Biochemist: Which surface does this minibinder cover? The target is an archaeal methyltransferase small domain-containing protein, and the binder has 80 residues.

The target sequence is: MTVYQPAEDSYFLQVQVKKLSKNKSVIDIGSGGGIQSLSALKSGASSVLATDIDPVSIKHLKSLNIPVLKSNLFEKIKGKFDLIIFNPPYLPQDKCEPKESQKATTGGKRGDEIILKFLKQAQKHLNKNGSILLLLSSQTPTARIFPLITALGLHKKLLSKKKLFFETLYVYQIQ

The starting binder is: NAAIEKLREQIREQKEKLEALQEHFRRQQAGEEQDLSSEFYQEAMEMLPGITEKQYRRIVAKMTGAIEMAEARLEEELNQ

Here is the predicted structure of the unmutated complex.
Amino acid sequence: MTVYQPAEDSYFLQVQVKKLSKNKSVIDIGSGGGIQSLSALKSGASSVLATDIDPVSIKHLKSLNIPVLKSNLFEKIKGKFDLIIFNPPYLPQDKCEPKESQKATTGGKRGDEIILKFLKQAQKHLNKNGSILLLLSSQTPTARIFPLITALGLHKKLLSKKKLFFETLYVYQIQ
Amino acid sequence: NAAIEKLREQIREQKEKLEALQEHFRRQQAGEEQDLSSEFYQEAMEMLPGITEKQYRRIVAKMTGAIEMAEARLEEELNQ
């Protein structure tokens, strides 16, 4: 098994995780290799919970001594957090395979479905004065995402953006 | 129809950028001189100097996936 390696989006999001985690109860949704969870711990978070659905990721996170729970988004999660971190796949994990495997793991045809589902669940897991830290790609359609944030009574603030060759990355704080 | 035209332009632009990236990597591997005739090739050279094969494969996979998603959305819009 190869160790998960962070990508540009992970490092870009990490900058804000380091700034916002001190003395916070943190949940890292879809933690993968654990870069955000480790960064939050190292930056003085009061607690960190990682979540993922992939058994390989779960095993890896446990080997790093990161508290982890197998959960599809918040389905197995109780309680509330000061900081909710999500770097969503704007593409399904099987986009490297052109076959029908996407049926089992689809984030949806439009690329926004998992983010819409995340936002509906995340609202209920925020502590008073808590915030969501969400990374979005310019490739993700936002026509449904941004109105949903408003409909949930939340406000987005753009913290940072970074232009890459084929996309621009945006980190939003939602509270 | 503005939504269809927007998607067509997005797909065209992303395909041109993908081609530019592939040419940049090919020339880099071959030790060939840079091609300054394309705006997207110049951007690839400027933003991804000395791209490793691992980085290249990851970016190509992401761009290909994004193009396929946009094409699926276009098909959906055309069938409305």

Structural biologist: It covers a surface made mostly of loops. All three binder helices gather around the target's hydrophobic L164, F165 and F166. Helix 3 also runs past target A7, Y90 and Q139 to R110 and G111. The structures and effects discussed here come from prediction rather than measurement, and real binding may differ.

Biochemist: What does R58E+E76N, in helix 3, do?

Structural biologist: Predicted binding is about the same, so the starting sequence remains the working design. Binder position 58 loses its contact with target A7, and N76 only grazes target G107 and R110, where E76 forms a salt bridge to the arginine. New contacts, from binder Q10 to target Q139 and binder M69 to target P92, may compensate.

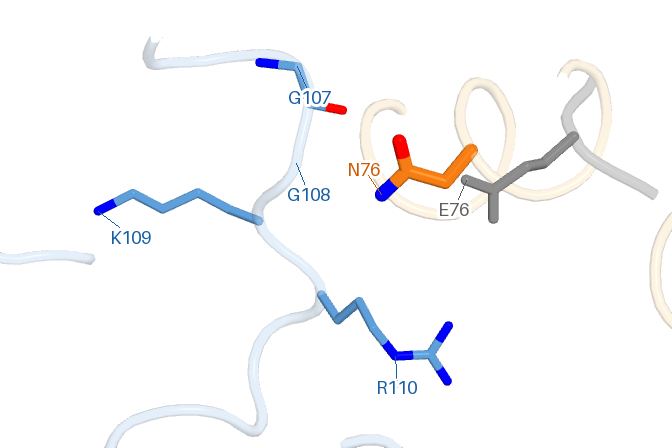
E76N is shown near target G107, K109 and R110, with the old side chain gray, the new one orange and target residues blue. Here and below, any dashes link polar atoms that lie close in one sampled model; only those that persist from model to model count as bonds in the text.

Biochemist: And Q14L+K17F, in helix 1?

Structural biologist: That design is predicted to bind more weakly. The new side chains rest against target F166 and F165, respectively, but give up the hydrogen bonds from Q14 to target Q139 and from K17 to the F165 backbone. Hydrophobic contact seems a poor replacement for these polar links, though the two effects are not separated.

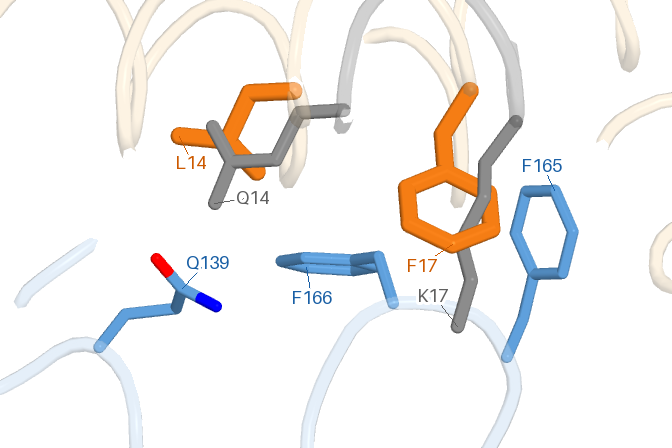
Q14L+K17F is shown with target Q139, F165 and F166.

Biochemist: How does K17W+L21W+K62F fare?

Structural biologist: It is predicted to bind far more weakly, and the binder cannot be placed reliably. In the working design, K17 bonds to the target's F165 backbone, L21 grazes that residue, and K62 lies against target Y90 and F166. Three bulky rings might crowd this patch, but there are no trustworthy new contacts to confirm it.

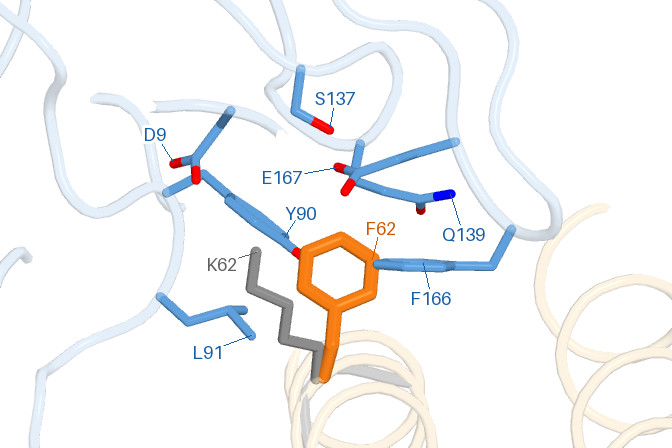
K62F is laid onto the earlier design's pose, near target Y90, F166 and E167.

Biochemist: What about I59T+E68Y+R73D, all in helix 3?

Structural biologist: Weaker binding is predicted. The smaller, more polar T59 loses isoleucine's contact with target F166. Binder position 68 has no stable partner either way, and position 73 stays at the fringe of target R110 despite its reversed charge. Lost hydrophobic contact at 59 is a plausible cause, but it is not isolated.

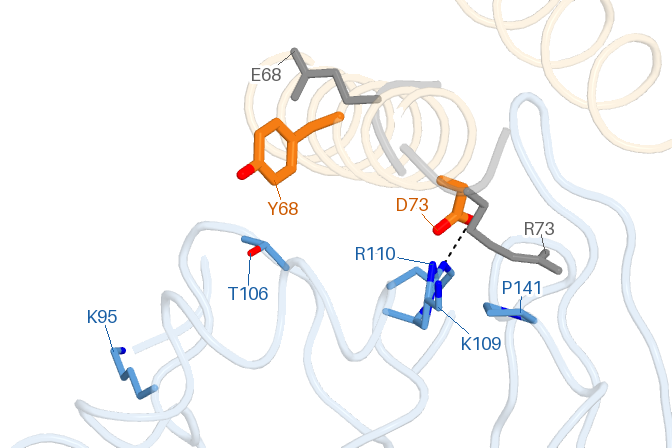
E68Y+R73D is shown with target K109, R110 and P141.

Biochemist: What happens with A72F, in the same helix?

Structural biologist: It is predicted to bind more tightly and becomes the working design. Alanine makes no lasting contact, whereas phenylalanine reaches target K109 and R110. Lysine and arginine have long hydrocarbon stems below their charged tips, which probably give the ring a surface to lie on.

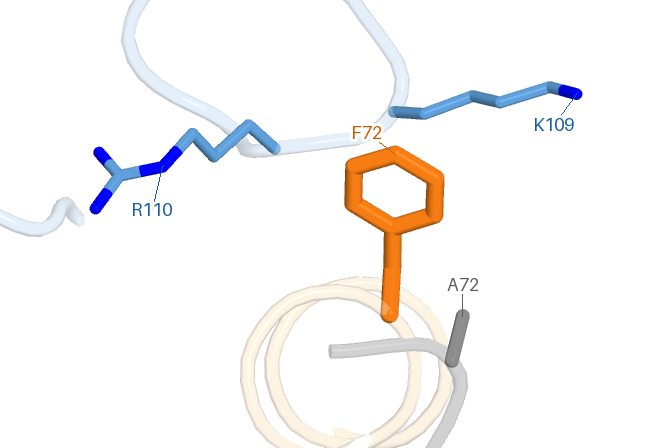
A72F is shown beside target K109 and R110.

Biochemist: And I59M+M69Q, also in helix 3?

Structural biologist: Predicted binding tightens, and both substitutions are carried forward. Binder I59 touches target Y4 and F166 beforehand, while M59 touches F165 and F166. Q69 gives up methionine's contact with target Y90, keeps R110 and G111, and adds K109 and a hydrogen bond to the G108 backbone. An amide may suit this glycine-rich loop's accessible backbone, although either substitution could supply the gain.

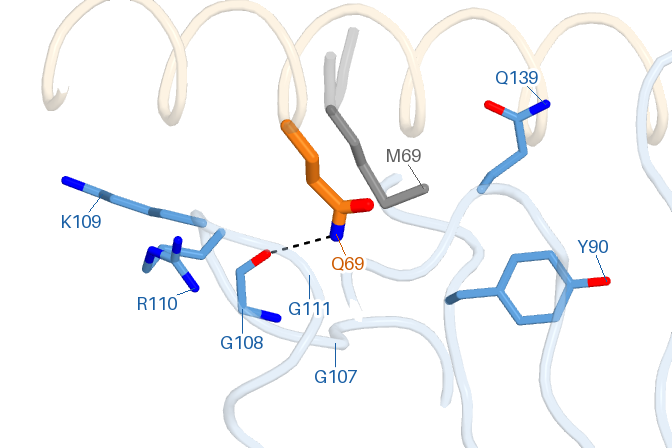
M69Q is shown with target Y90 and the loop from G107 to G111.

Biochemist: What does F40Y do in helix 2?

Structural biologist: It leaves predicted binding essentially unchanged and is not kept. Either ring only brushes target F165, and the added hydroxyl finds no partner on the target.

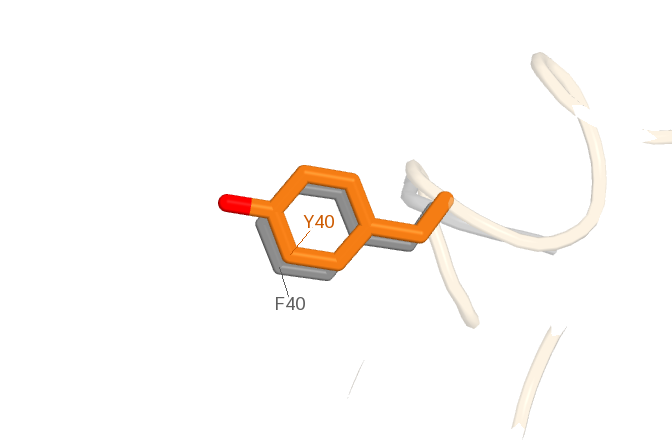
F40Y is shown with no target residue close enough to be drawn.

Biochemist: How about K62N, in helix 3?

Structural biologist: This design is predicted to bind more weakly. K62 hydrogen-bonds to target Y90 and lies along Y90, L91 and F166, while asparagine retains only L91. Binder R58 also loses its contact with L91. The position appears to need lysine's reach, with a nonpolar stem and a polar tip.

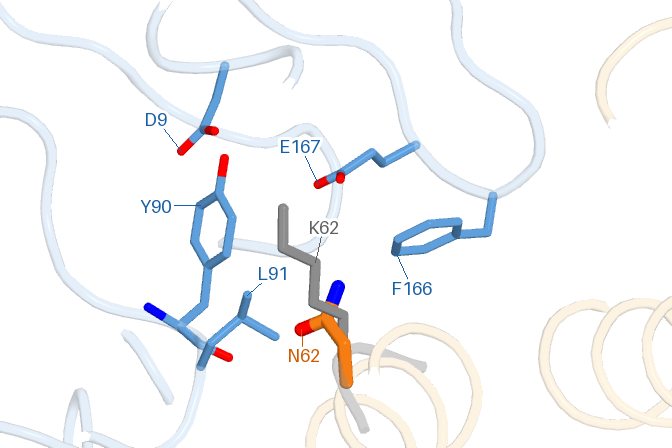
K62N is shown among target Y90, L91, F166 and E167.

Biochemist: What comes of F40Y+R58H+A66Y?

Structural biologist: Tighter binding is predicted, and all three enter the working design. In helix 3, H58 touches target Y4, A7 and Y90 and hydrogen-bonds to Y90, whereas arginine touches Y4 and L91 and bonds to Y4. A66 meets only target Q139, but Y66 also reaches S137, F166 and E167, hydrogen-bonding to S137 and E167. Y40 still just skims target F165. That and its neutral result alone suggest the gain comes from 58, 66 or both, where the rings combine surface contact with hydrogen bonding.

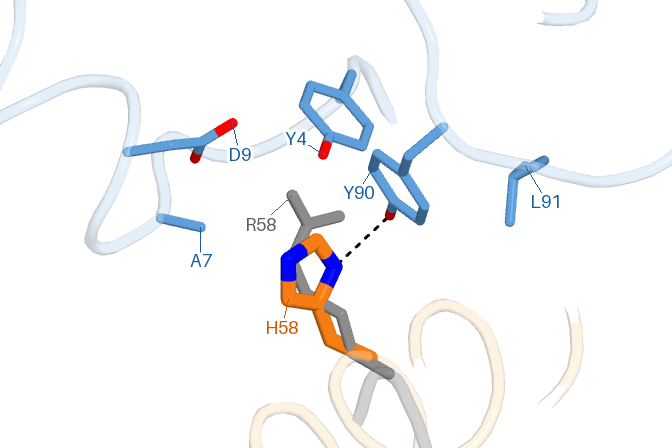
R58H is shown with target Y4, A7, Y90 and L91.

Biochemist: And Q10N, in helix 1?

Structural biologist: There is no appreciable change in predicted binding, so Q10 stays. The shorter amide still hydrogen-bonds to target Q139, which seems sufficient, even though binder Y66 loses some contact with target E167.

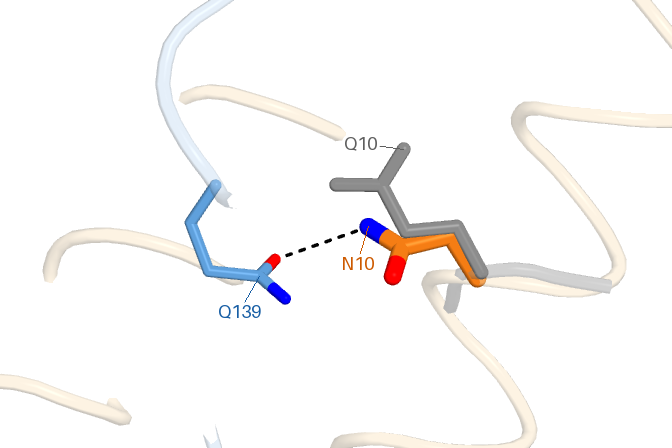
Q10N is shown beside target Q139.

Biochemist: How does Y66L+E76S, in helix 3, compare?

Structural biologist: The pair is predicted to bind more weakly. Leucine keeps contact with target Q139 and F166 but has no hydroxyl to bond with S137 and E167. S76 loses the salt bridge to target R110, and binder Q14 loses a bond to the target's F166 backbone. Since the earlier design containing E76N tolerates losing that bridge, the missing tyrosine is the likelier cause.

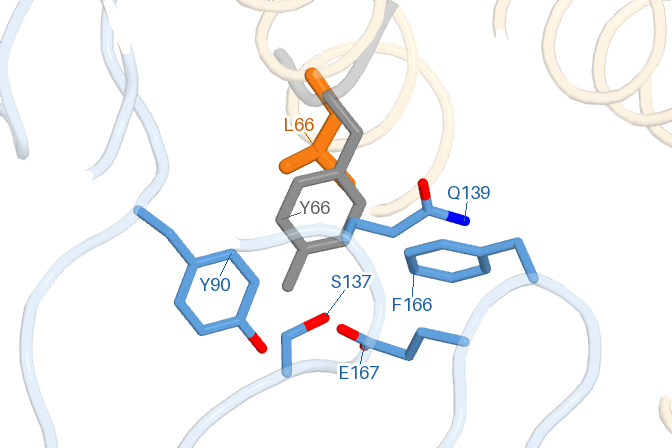
Y66L is shown with target S137, Q139, F166 and E167.

Biochemist: What about Q14H+R73Q?

Structural biologist: Predicted binding weakens. H14 preserves the hydrogen bond to target Q139 but not the one to the F166 backbone. Q73 still bonds to the target's R110 backbone, yet no longer lies against R110 and P141. Binder Q69 also loses its bond to target G108. These losses apparently outweigh gains elsewhere, including binder M59 and M63 reaching target F165.

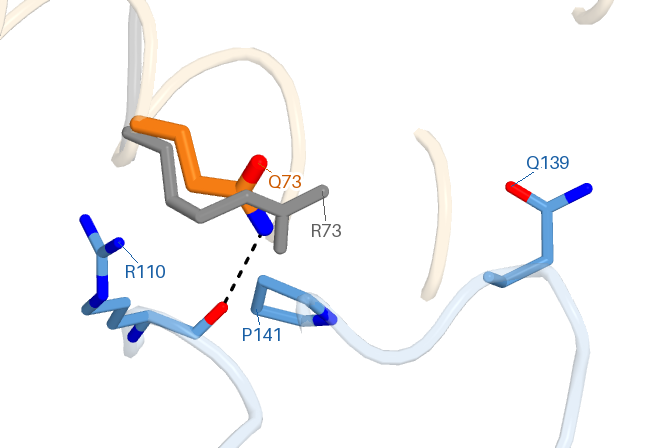
R73Q is shown near target R110, Q139 and P141.

Biochemist: And L21K+E43F+K62N, one in each helix?

Structural biologist: Much weaker binding is predicted, with no dependable arrangement of the complex. In the working design, L21 and E43 border target F165, while K62 touches target Y90 and F166 and forms a salt bridge with E167. K62N alone is unfavorable in an earlier design, so it probably contributes. What the other two add cannot be read from contacts.

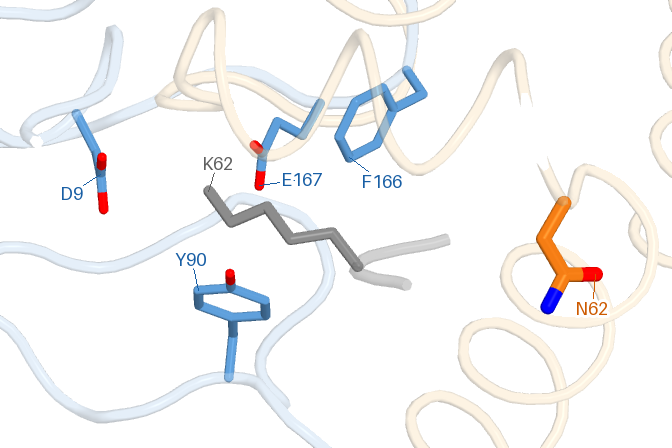
K62N is laid onto the earlier design's pose, with target D9, Y90, F166 and E167.

Biochemist: What does Q10H+Q14R+F72W do?

Structural biologist: It is predicted to bind more weakly. H10 loses the hydrogen bond to target Q139, and R14 keeps its own bond there but misses the F166 backbone. W72 covers target K109 and R110 much as phenylalanine does. The contacts therefore point toward the helix 1 substitutions, without clearing the tryptophan.

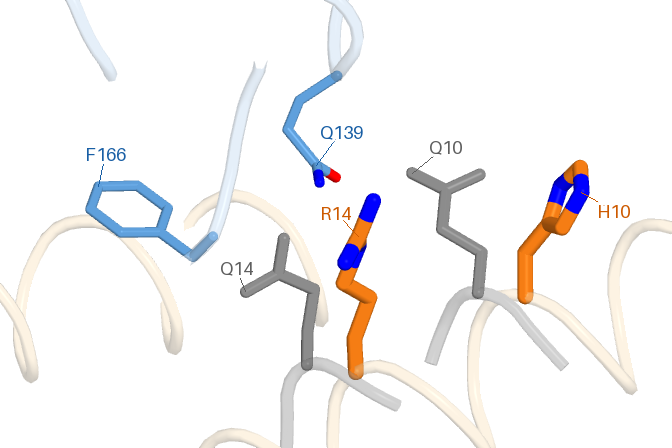
Q10H+Q14R is shown with target Q139 and F166.

Biochemist: How about Q69T, in helix 3?

Structural biologist: The two designs are predicted to bind about equally well, and Q69 is retained. Threonine loses the hydrogen bond to the target's G108 backbone, but stays against K109, R110 and G111 and adds P92. That bond seems dispensable when the side chain fits the loop in another way.

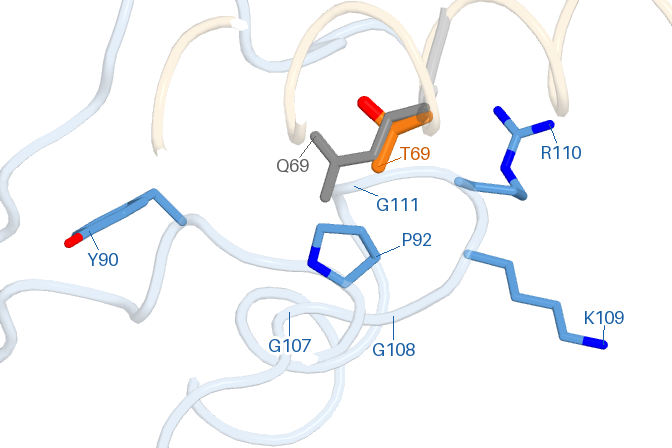
Q69T is shown with target P92 and the loop from G107 to G111.

Biochemist: What happens with the neighboring substitutions F72L+R73N?

Structural biologist: The prediction is for weaker binding. L72 has no persistent contact where the ring covers target K109 and R110. N73 keeps its contact and backbone bond with target R110 but loses P141. The binder also shifts on the target, altering contacts along helix 3. Shorter side chains may support this end of the helix less well.

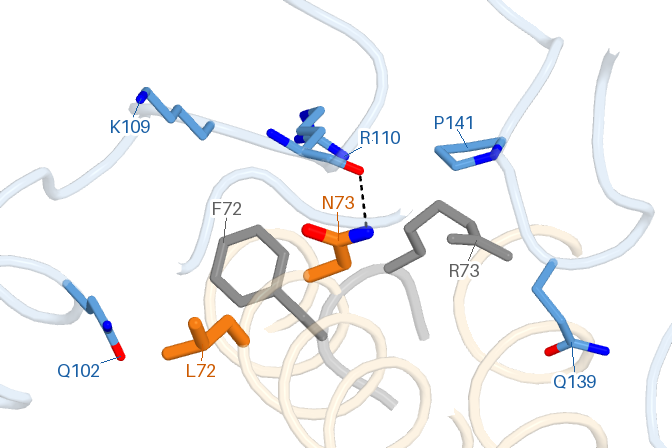
F72L+R73N is shown near target K109, R110 and P141.

Biochemist: And Q10Y+A44Y, in helices 1 and 2?

Structural biologist: That design is predicted to bind far more weakly. Y10 still hydrogen-bonds to target Q139 and now leans against it, while Y44 touches target F165 as alanine does. Elsewhere, binder Q14 loses its close fit against Q139 and its bond to the F166 backbone, and binder H58 leaves target A7. The larger rings may displace their neighbors, but the contacts do not fully explain so large a drop.

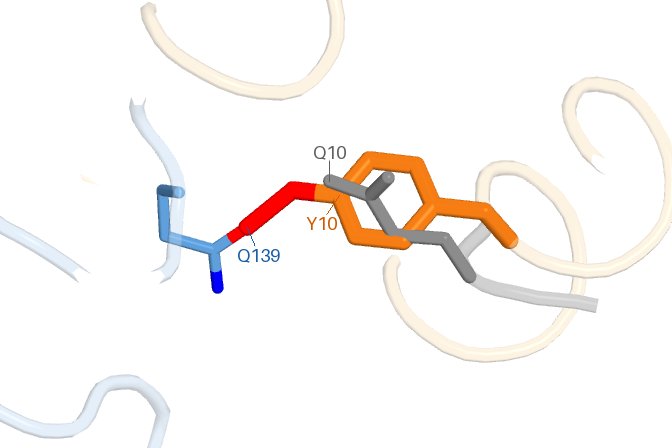
Q10Y is shown beside target Q139.

Biochemist: Which design comes out best overall?

Structural biologist: The working design carrying F40Y+R58H+I59M+A66Y+M69Q+A72F. It is predicted to bind far more tightly than the start, and its interface is modelled with confidence.

Its sequence is: NAAIEKLREQIREQKEKLEALQEHFRRQQAGEEQDLSSEYYQEAMEMLPGITEKQYRHMVAKMTGYIEQAEFRLEEELNQ

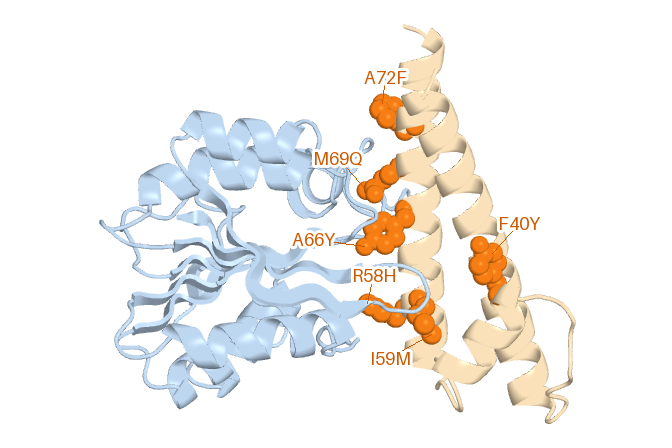
The whole final complex is shown with the target pale blue, the binder pale orange and the side chains that differ from the start as orange spheres.

Biochemist: So what does this target want from a binder?

Structural biologist: The predictions favor a largely hydrophobic cradle for target F165 and F166, built from binder A44, M47, L48, M59 and M63. Around it they favor polar links: an amide at binder position 10 for target Q139, glutamine at 14 to bridge Q139 and the F166 backbone, and lysine at 17 for the F165 backbone.

Along helix 3, single substitutions support a long lysine at 62, beside target Y90, F166 and E167, and phenylalanine at 72, over target K109 and R110. Combined substitutions suggest histidine at 58 near target Y4 and Y90, tyrosine at 66 for target S137 and E167, and arginine at 73 for target R110 and P141. Binder position 69 accepts glutamine or threonine, and 40 accepts phenylalanine or tyrosine.

The predictions disfavor shortening the side chains at binder positions 62, 66, 72 and 73, or trading helix 1 hydrogen bonds for hydrophobic bulk. The largest predicted losses all come with new aromatic rings around target F165, though always alongside other substitutions.